# Mutating a minibinder against a mycobacterial Sushi domain protein

A tryptophan sits between a glutamate and a proline in one loop of our target, a Sushi domain-containing protein from Mycobacteriaceae. The surrounding site mixes strands and loops, and the binder is a 93-residue miniprotein.

Target sequence: MLAETYGVRHFGTPSGNIFCTIDNEWPKPSVRCDLNKATFTPPPRPTRDCYGVWGRSVTMTIGENPAFRCISDSAGGENLFVLKYGDDTKVGPFQCSSRNDGITCVDTTSSRGFRLAQQSYEFLH

Starting binder: MRRKRIRVYVRLEVGYHIHVIPLRVSDDDDIDSIIEEIRRRVEEVAKKFPVYKKLIPYLKESDLREFLERVIKRARESRSDIEVYGFRISRGR

Predicted complex (target, then binder):
């Protein structure tokens, strides 16, 4: 990977529906993936006070389980590296894989992870 | 003379809430000016989304300066014209 993305890597799927950021900066590594469009039913919000969008963003911090987040920023991204189907990308402890069934990101130190696609999601343990 | 372009992502987190603020800076920008812009942008987000107001006391000038000095040094040492760096301000629930 080019030095221009040191500690942070932005990428998206070929369809343009999912974009992800791996952040291997202090204090803790994390990965976030957002969907432009999702047709699955997300899990219930943990609180009523989501002041943004629920069900379109998953974050996982090292040593923790993945979880949906309430986002208040814009979905979608800037110029993204496209992760072709069949390819993987890894920054620090996180590896993300682009496949026919969506994007899968795994914390390689714990095997915890998540998969996101337009029609479904899965948390991996 | 060629300036290094730097993308800085300021990530605000409170429990399940996340907001990322992108900034574009240069390695020859005044650090004090960048810090003030970050403060302004965070305050704007917190005005629109009050959940982030509790992060403002954690936006320490010394932390921002240390981060920006590290980022600018790395950008100047890089062969690339564009660097991408994140800065995170976080609280639990």
């Amino acid at each position: 990977m080019l030095a221009e993305t040191y500690g942070v890597r932005h990428f998206g799927t070929p369809s343009g529906n999912i974009f992800c950021t791996i952040d291997n900066e202090w204090p803790k590594p994390s990965v976030r993936c957002d969907l432009n469009k999702a047709t699955f039913t997300p899990p219930p919000r943990p609180t009523r006070d989501c002041y943004g969008v629920w069900g379109r963003s998953v974050t996982m911090t090292i040593g923790e389980n993945p979880a949906f987040r309430c986002i208040s920023d814009s979905a979608g991204g800037e110029n993204l590296f496209v992760l072709k189907y069949g390819d993987d990308t890894k920054v620090g402890p996180f590896q993300c894989s682009s496949r026919n069934d969506g994007i899968t990101c795994v914390d390689t130190t714990s095997s915890r992870g998540f998969r996101l696609a337009q029609q479904s999601y899965e948390f991996l343990h | 003379m060629r300036r290094k372009r730097i993308r800085v992502y300021v990530r605000l987190e409170v429990g399940y809430h996340i907001h990322v603020i992108p900034l574009r800076v240069s390695d020859d920008d005044d650090i004090d000016s960048i810090i003030e812009e970050i403060r302004r942008r965070v305050e704007e987000v917190a005005k629109k989304f009050p959940v982030y107001k509790k992060l403002i006391p954690y936006l320490k000038e010394s932390d921002l300066r240390e981060f920006l000095e590290r980022v600018i040094k790395r950008a100047r040492e890089s062969r690339s014209d564009i660097e991408v760096y994140g800065f995170r301000i976080s609280r639990g629930r």

Every structure and outcome here is a model's prediction, untested by experiment. In each round a script mutates the working design, meaning the best binder so far, and the variant is compared with it.

1. Do p.Tyr9Phe, p.Ile18Glu and p.Arg70Lys make this a better binder? Prediction: no, a worse one. In the binder's second strand, Glu18 forms salt bridges with target Arg32 and Arg69, while Phe9 rests on target His10 as the tyrosine did. In the third helix, Lys70 loses the arginine's salt bridge to target Glu25. That loss, or placing a charge where isoleucine packed, may outweigh the new pairings.

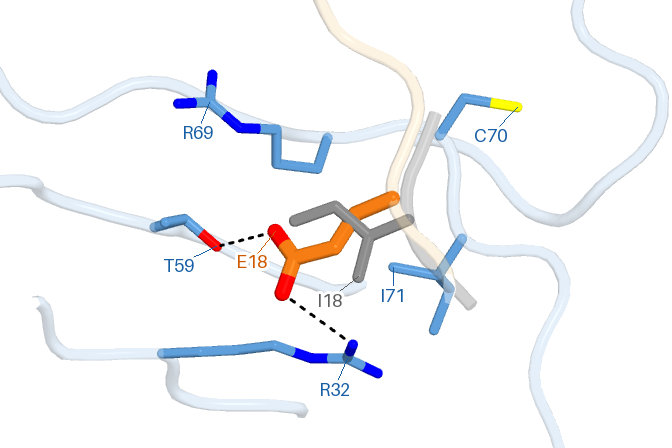
p.Ile18Glu beside target Arg32, Thr59 and Arg69, with the old side chain gray, the new one orange and the target's residues blue. Throughout, dashed lines are the polar contacts of just the one model drawn; the text goes by what most predictions agree on, which may be fewer bonds.

2. Is p.Ile89Thr harmful or helpful to the complex? Prediction: neither, it is roughly neutral. Neither residue makes lasting contact with the target from this spot in the binder's third strand, and the working design keeps isoleucine.

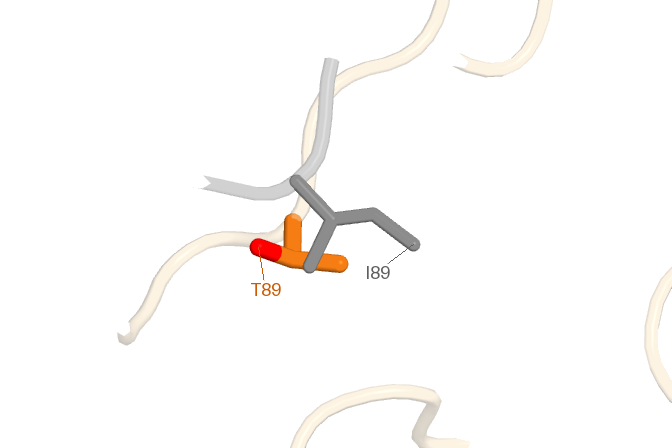
p.Ile89Thr, with no target residue near enough to draw.

3. What do p.Phe49Tyr, p.Phe67Tyr and p.Arg88Phe mean for target engagement? Prediction: probably stronger engagement. Phe88, in the third strand, trades arginine's hydrogen bonds to target Ser30 and the Lys28 backbone for packing against Pro27 and Lys28. Tyr49 still leans on target Ser72, and position 67 still has no stable contact. An aromatic ring suits a proline surface, but the three mutations share the credit and all carry forward.

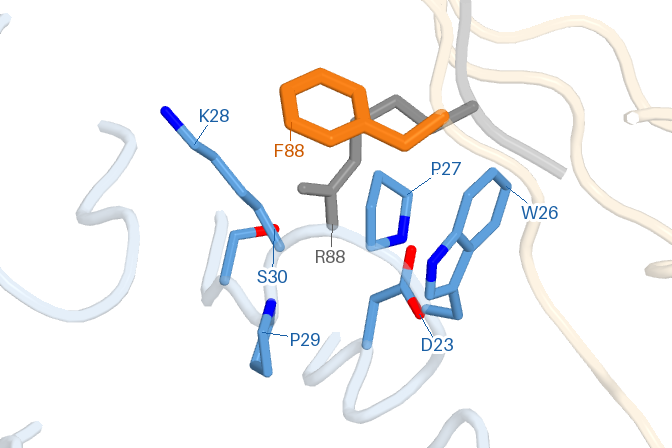
p.Arg88Phe near target Trp26, Pro27, Lys28 and Ser30.

4. Would we expect weaker binding with p.Gly15Leu, p.His19Asn and p.Tyr49Ile? Prediction: yes, much weaker. Leu15 loses glycine's backbone hydrogen bond to target Arg69. Asn19, in the second strand, still bonds to the side chain of target Ser72 but no longer to its backbone. Ile49 keeps touching that serine, yet binder Ile18 and Tyr52 both lose their bonds to it, suggesting that the network around it loosens.

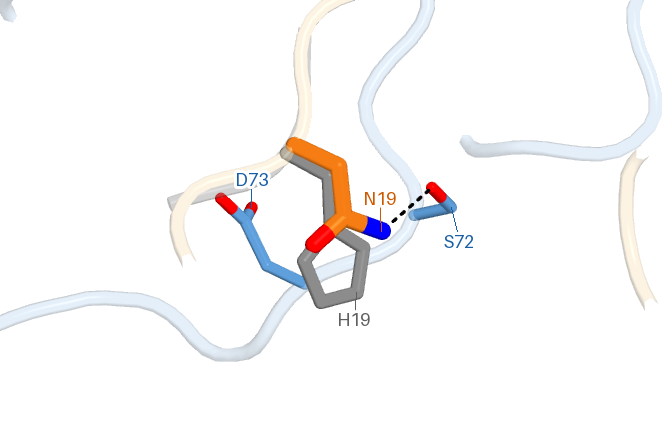
p.His19Asn beside target Ser72 and Asp73.

5. After p.Phe88Leu, does the binder attach better? Prediction: no, about as before. Leucine holds on to target Pro27 while giving up Lys28, so a smaller nonpolar side chain seems adequate here. Phe88 stays.

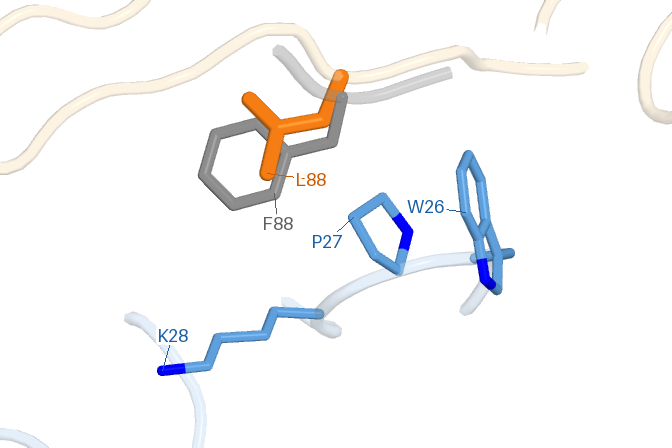
p.Phe88Leu beside target Trp26, Pro27 and Lys28.

6. Do p.Arg11Asp, p.Tyr16Thr and p.Arg74Asp improve the binder? Prediction: no, they make it worse. In the first strand, Asp11 loses a hydrogen bond to target Ser30 and puts negative charge near target Asp23. Asp74 drops a salt bridge to target Glu25. Thr16 keeps its backbone bond to target Cys70 but sheds the tyrosine's packing, including on Pro46 and Trp54. Reversing two charges near target acids is a plausible cause, though no mutation is isolated.

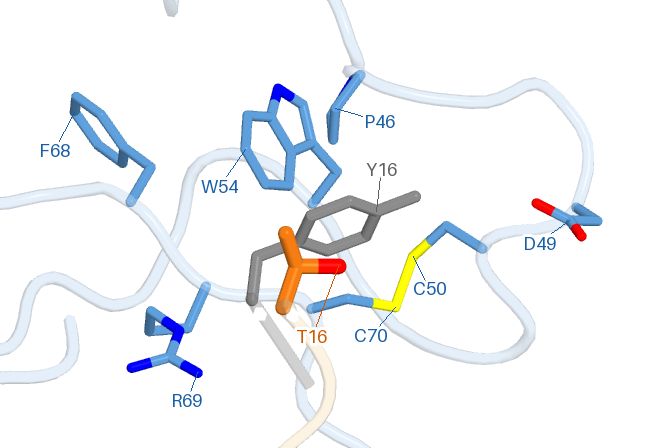
p.Tyr16Thr near target Pro46, Trp54, Arg69 and Cys70.

7. Does p.His19Lys harm or help the complex? Prediction: it is very harmful. Histidine hydrogen-bonds to both the side chain and backbone of target Ser72 and packs against Ser72 and Asp73, whereas lysine only grazes them. As in round 4, binder Ile18 and Tyr52 lose their bonds to Ser72. The compact polar ring apparently supplies a geometry that a flexible positive chain cannot, even beside an aspartate.

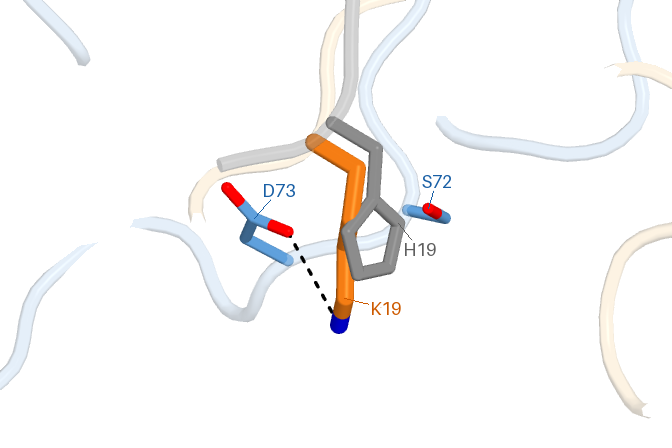
p.His19Lys next to target Ser72 and Asp73.

8. How do p.Gly15Trp, p.His17Leu and p.Arg74Trp affect engagement? Prediction: probably far weaker engagement. Beforehand, binder Gly15 bonds to target Arg69 through its backbone, His17 lies against Cys70, and Arg74 pairs with Glu25. The variant cannot be placed reliably on the target, so its contacts offer no explanation. Crowding at the glycine's loop position is one possibility.

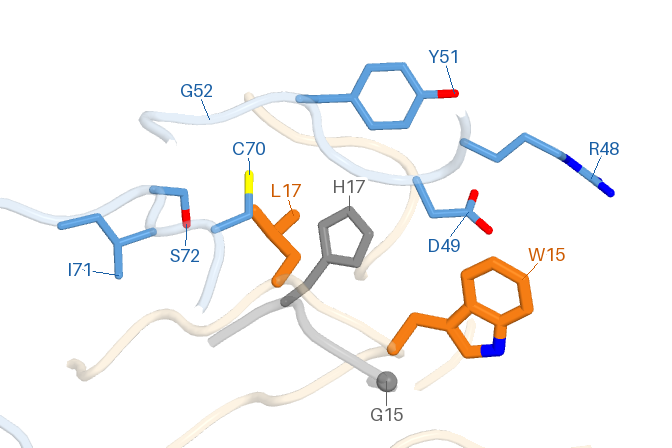
p.His17Leu and p.Gly15Trp near target Asp49, Tyr51 and Cys70.

9. Should the p.Tyr16Val variant bind less well? Prediction: no, comparable binding is expected. Valine gives up packing on target Cys50, Trp54 and Cys70 but retains Pro46 and the backbone bond to Cys70. The large ring looks dispensable in this binder loop, though the working design keeps it.

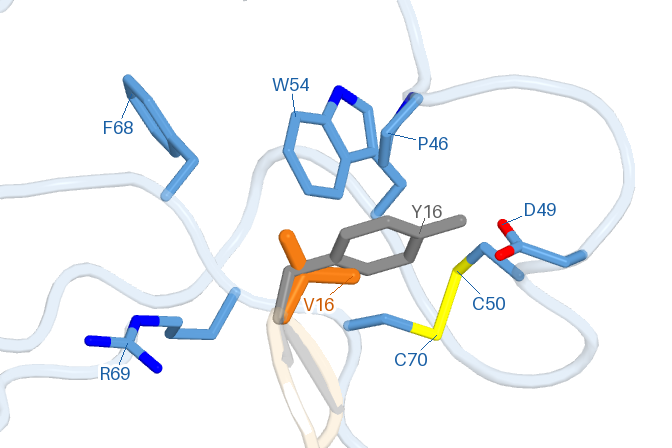
p.Tyr16Val near target Pro46, Cys50, Trp54 and Cys70.

10. Does p.Ile89Thr, applied to the current working design, help the binder attach? Prediction: yes, it attaches better. Where isoleucine had no persistent contact, Thr89 makes a backbone-to-backbone hydrogen bond with target Trp26. Along the same strand, binder Tyr85 gains packing on target His10, and Phe87 on Val8 and Asp23. The same mutation was neutral in round 2, so the round 3 changes may let this strand settle differently. Thr89 carries forward.

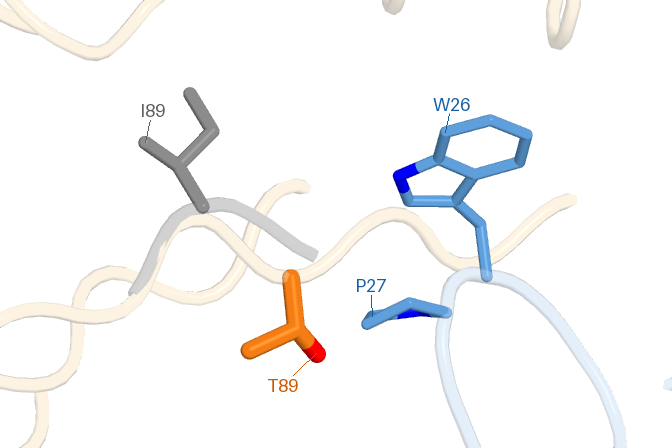
p.Ile89Thr beside target Trp26 and Pro27.

11. Does p.Ile18Asn make a better binder? Prediction: no, a worse one. Asparagine preserves the backbone bonds to target Cys70 and Ser72 and still touches Arg69, but it loses the packing on Thr59. Binder Glu13 also loses its salt bridge to Arg69. A branched nonpolar side chain probably fills this spot better than a polar one, which also fits round 1.

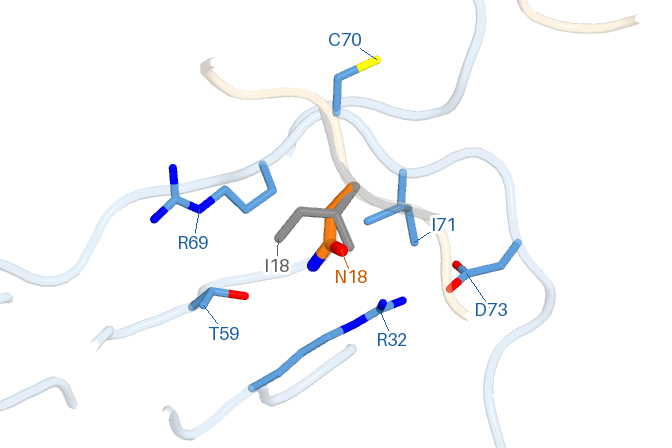
p.Ile18Asn among target Thr59, Arg69 and Cys70.

12. Is p.Phe88Glu helpful or harmful to the complex? Prediction: harmful. Phe88 now lies against target Trp26, whereas glutamate touches Pro27 instead. Binder Tyr85 and Phe87 both come off target Val8. Since leucine was tolerated earlier, the likely preference is for nonpolar surface against this loop.

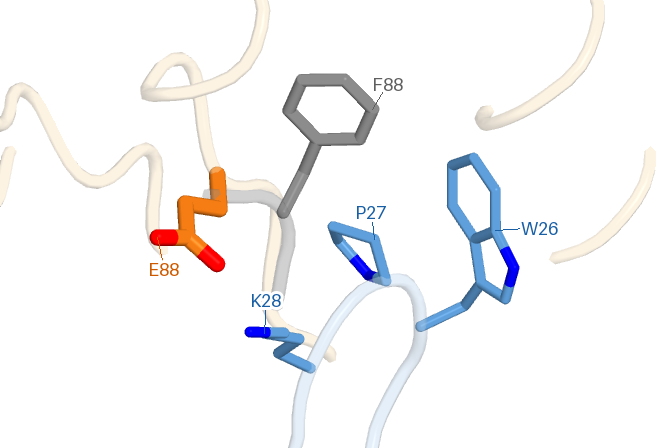
p.Phe88Glu near target Trp26, Pro27 and Lys28.

13. What is the consequence of p.Tyr85Ser for engagement? Prediction: probably no change. Serine still touches target Val8 but not His10, so the tyrosine's packing on that histidine appears to add little. The working design is unchanged.

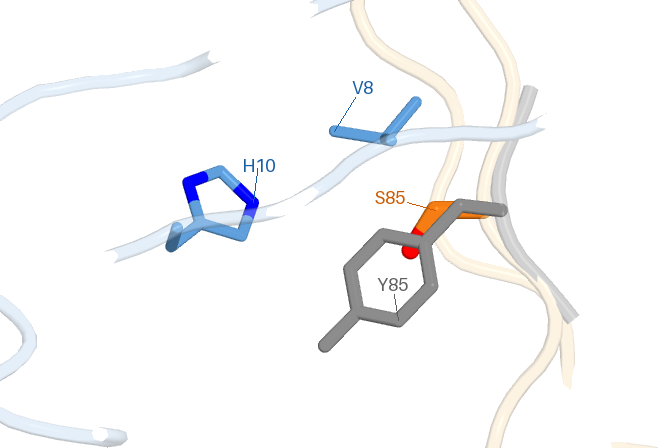
p.Tyr85Ser facing target Val8 and His10.

14. Would one anticipate weaker binding after p.Glu13Arg, p.Tyr16Lys and p.Ile18Gly? Prediction: yes, far weaker. In the working design, Glu13 pairs with target Arg69, Tyr16 packs on Pro46 and Trp54, and Ile18 covers Thr59 and Arg69. No trustworthy arrangement emerges for the variant. Adding positive charge near Arg69 and removing the isoleucine side chain could both contribute, but that is only inference.

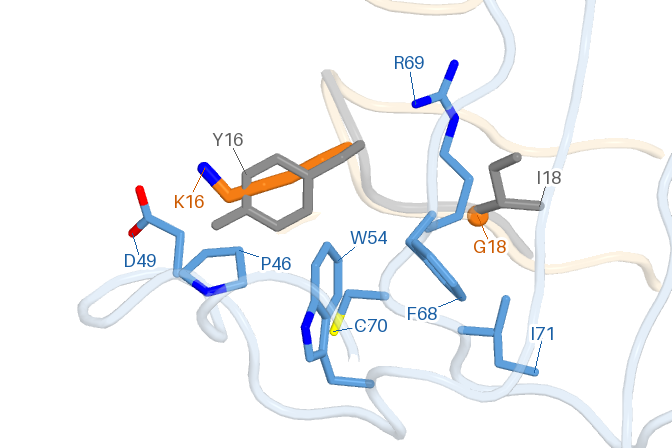
p.Ile18Gly and p.Tyr16Lys near target Pro46, Trp54, Arg69 and Cys70.

15. With p.Arg74Tyr, does the binder hold on better? Prediction: no, it attaches less well. From the third helix, tyrosine packs on target Tyr6 and hydrogen-bonds to the Thr5 backbone, but the salt bridge to Glu25 is gone. The charge pair seems worth more than the new contacts, consistent with the other variants that remove this arginine.

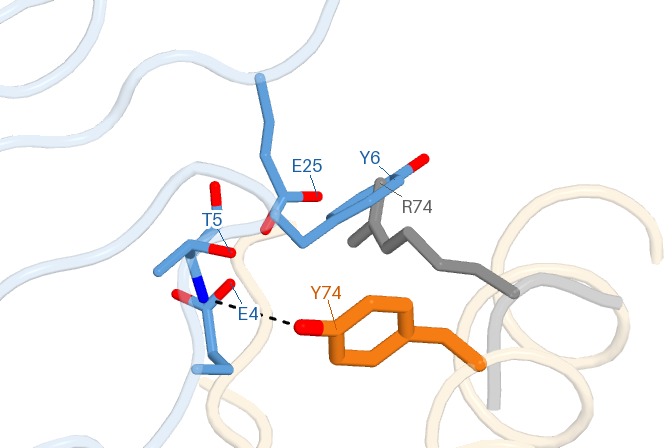
p.Arg74Tyr near target Thr5, Tyr6 and Glu25.

16. Does p.Tyr85Glu improve the binder? Prediction: yes, it does. Glutamate keeps the packing on target Val8 and replaces ring contact with a hydrogen bond to His10. It plausibly combines reach with a good acceptor group, making a bond that neither tyrosine nor serine forms here. Glu85 joins the working design.

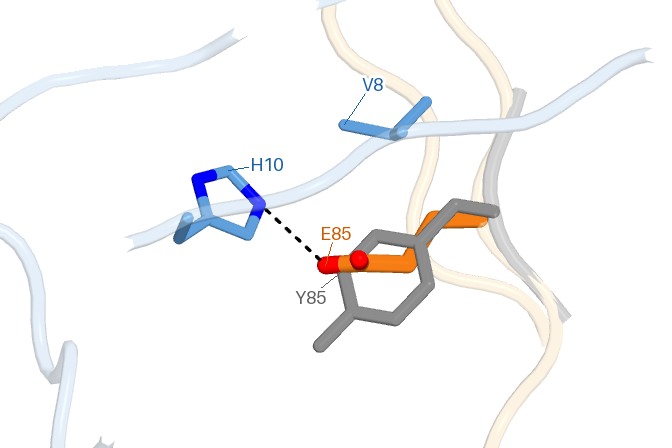
p.Tyr85Glu facing target Val8 and His10.

17. Are p.Tyr16Asp, p.Val20Trp and p.Glu66Leu harmful or helpful to the complex? Prediction: harmful. Trp20 adds packing on target Thr21 and Arg32 and keeps its backbone bond to Asp73. However, Asp16 leaves target Pro46, Leu66 loses the glutamate's contact with Trp26, and binder Glu13 and Gly15 both let go of Arg69. These losses may outweigh the added packing, though blame cannot be assigned to one mutation.

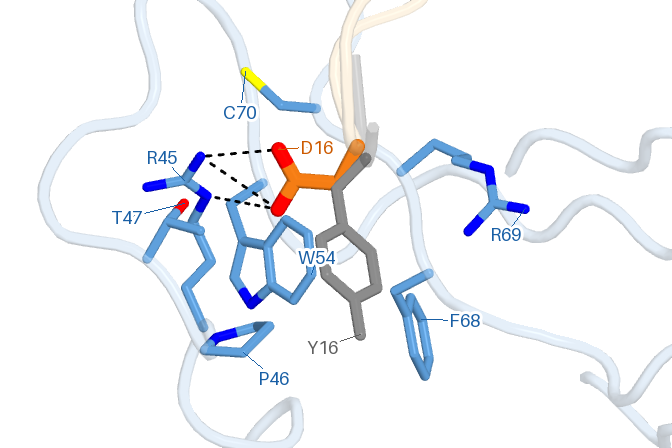
p.Tyr16Asp near target Pro46, Trp54, Arg69 and Cys70.

The best design overall comes from round 16 and carries p.Phe49Tyr, p.Phe67Tyr, p.Tyr85Glu, p.Arg88Phe and p.Ile89Thr. It is predicted to bind far better than the starting design, and its interface is modelled with confidence.

Final binder: MRRKRIRVYVRLEVGYHIHVIPLRVSDDDDIDSIIEEIRRRVEEVAKKYPVYKKLIPYLKESDLREYLERVIKRARESRSDIEVEGFFTSRGR

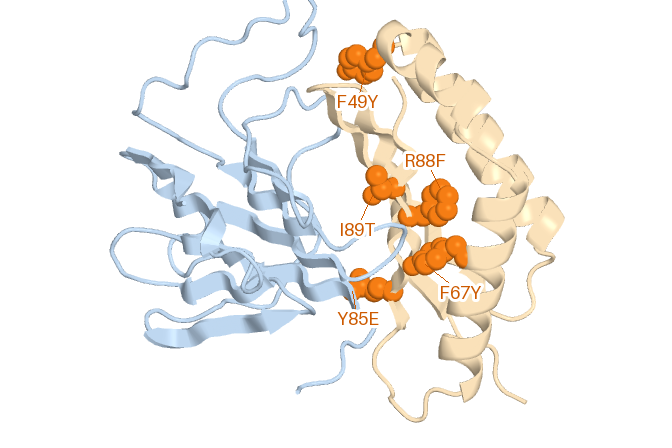
The final complex, with the target pale blue, the binder pale orange and the side chains that differ from the start as orange spheres.

So what does this target want? The predictions favor a binder loop and strand, positions 16 to 20, whose backbone bonds to target Cys70, Ser72 and Asp73. Along it, they favor histidine at 19 for the Ser72 network and nonpolar isoleucine at 18 against Thr59 and Arg69. Either tyrosine or valine serves at 16, on Pro46. Gly15 and Glu13, which both engage target Arg69, look worth keeping, although they were changed only alongside other residues.

Around target Trp26, the predictions favor a nonpolar side chain at binder position 88, threonine at 89 with its backbone bonded to the tryptophan, and arginine at 74 to pair with Glu25. Binder Tyr67 also contacts Glu25 and Trp26 in the final model. Further along the third strand, glutamate at 85 is preferred for its hydrogen bond to target His10.

The models argue against lysine at 19, asparagine at 18, glutamate at 88 and tyrosine at 74. Less directly, they also discourage bulk at 15 and charges that match nearby target charges, even when a variant gains contacts elsewhere.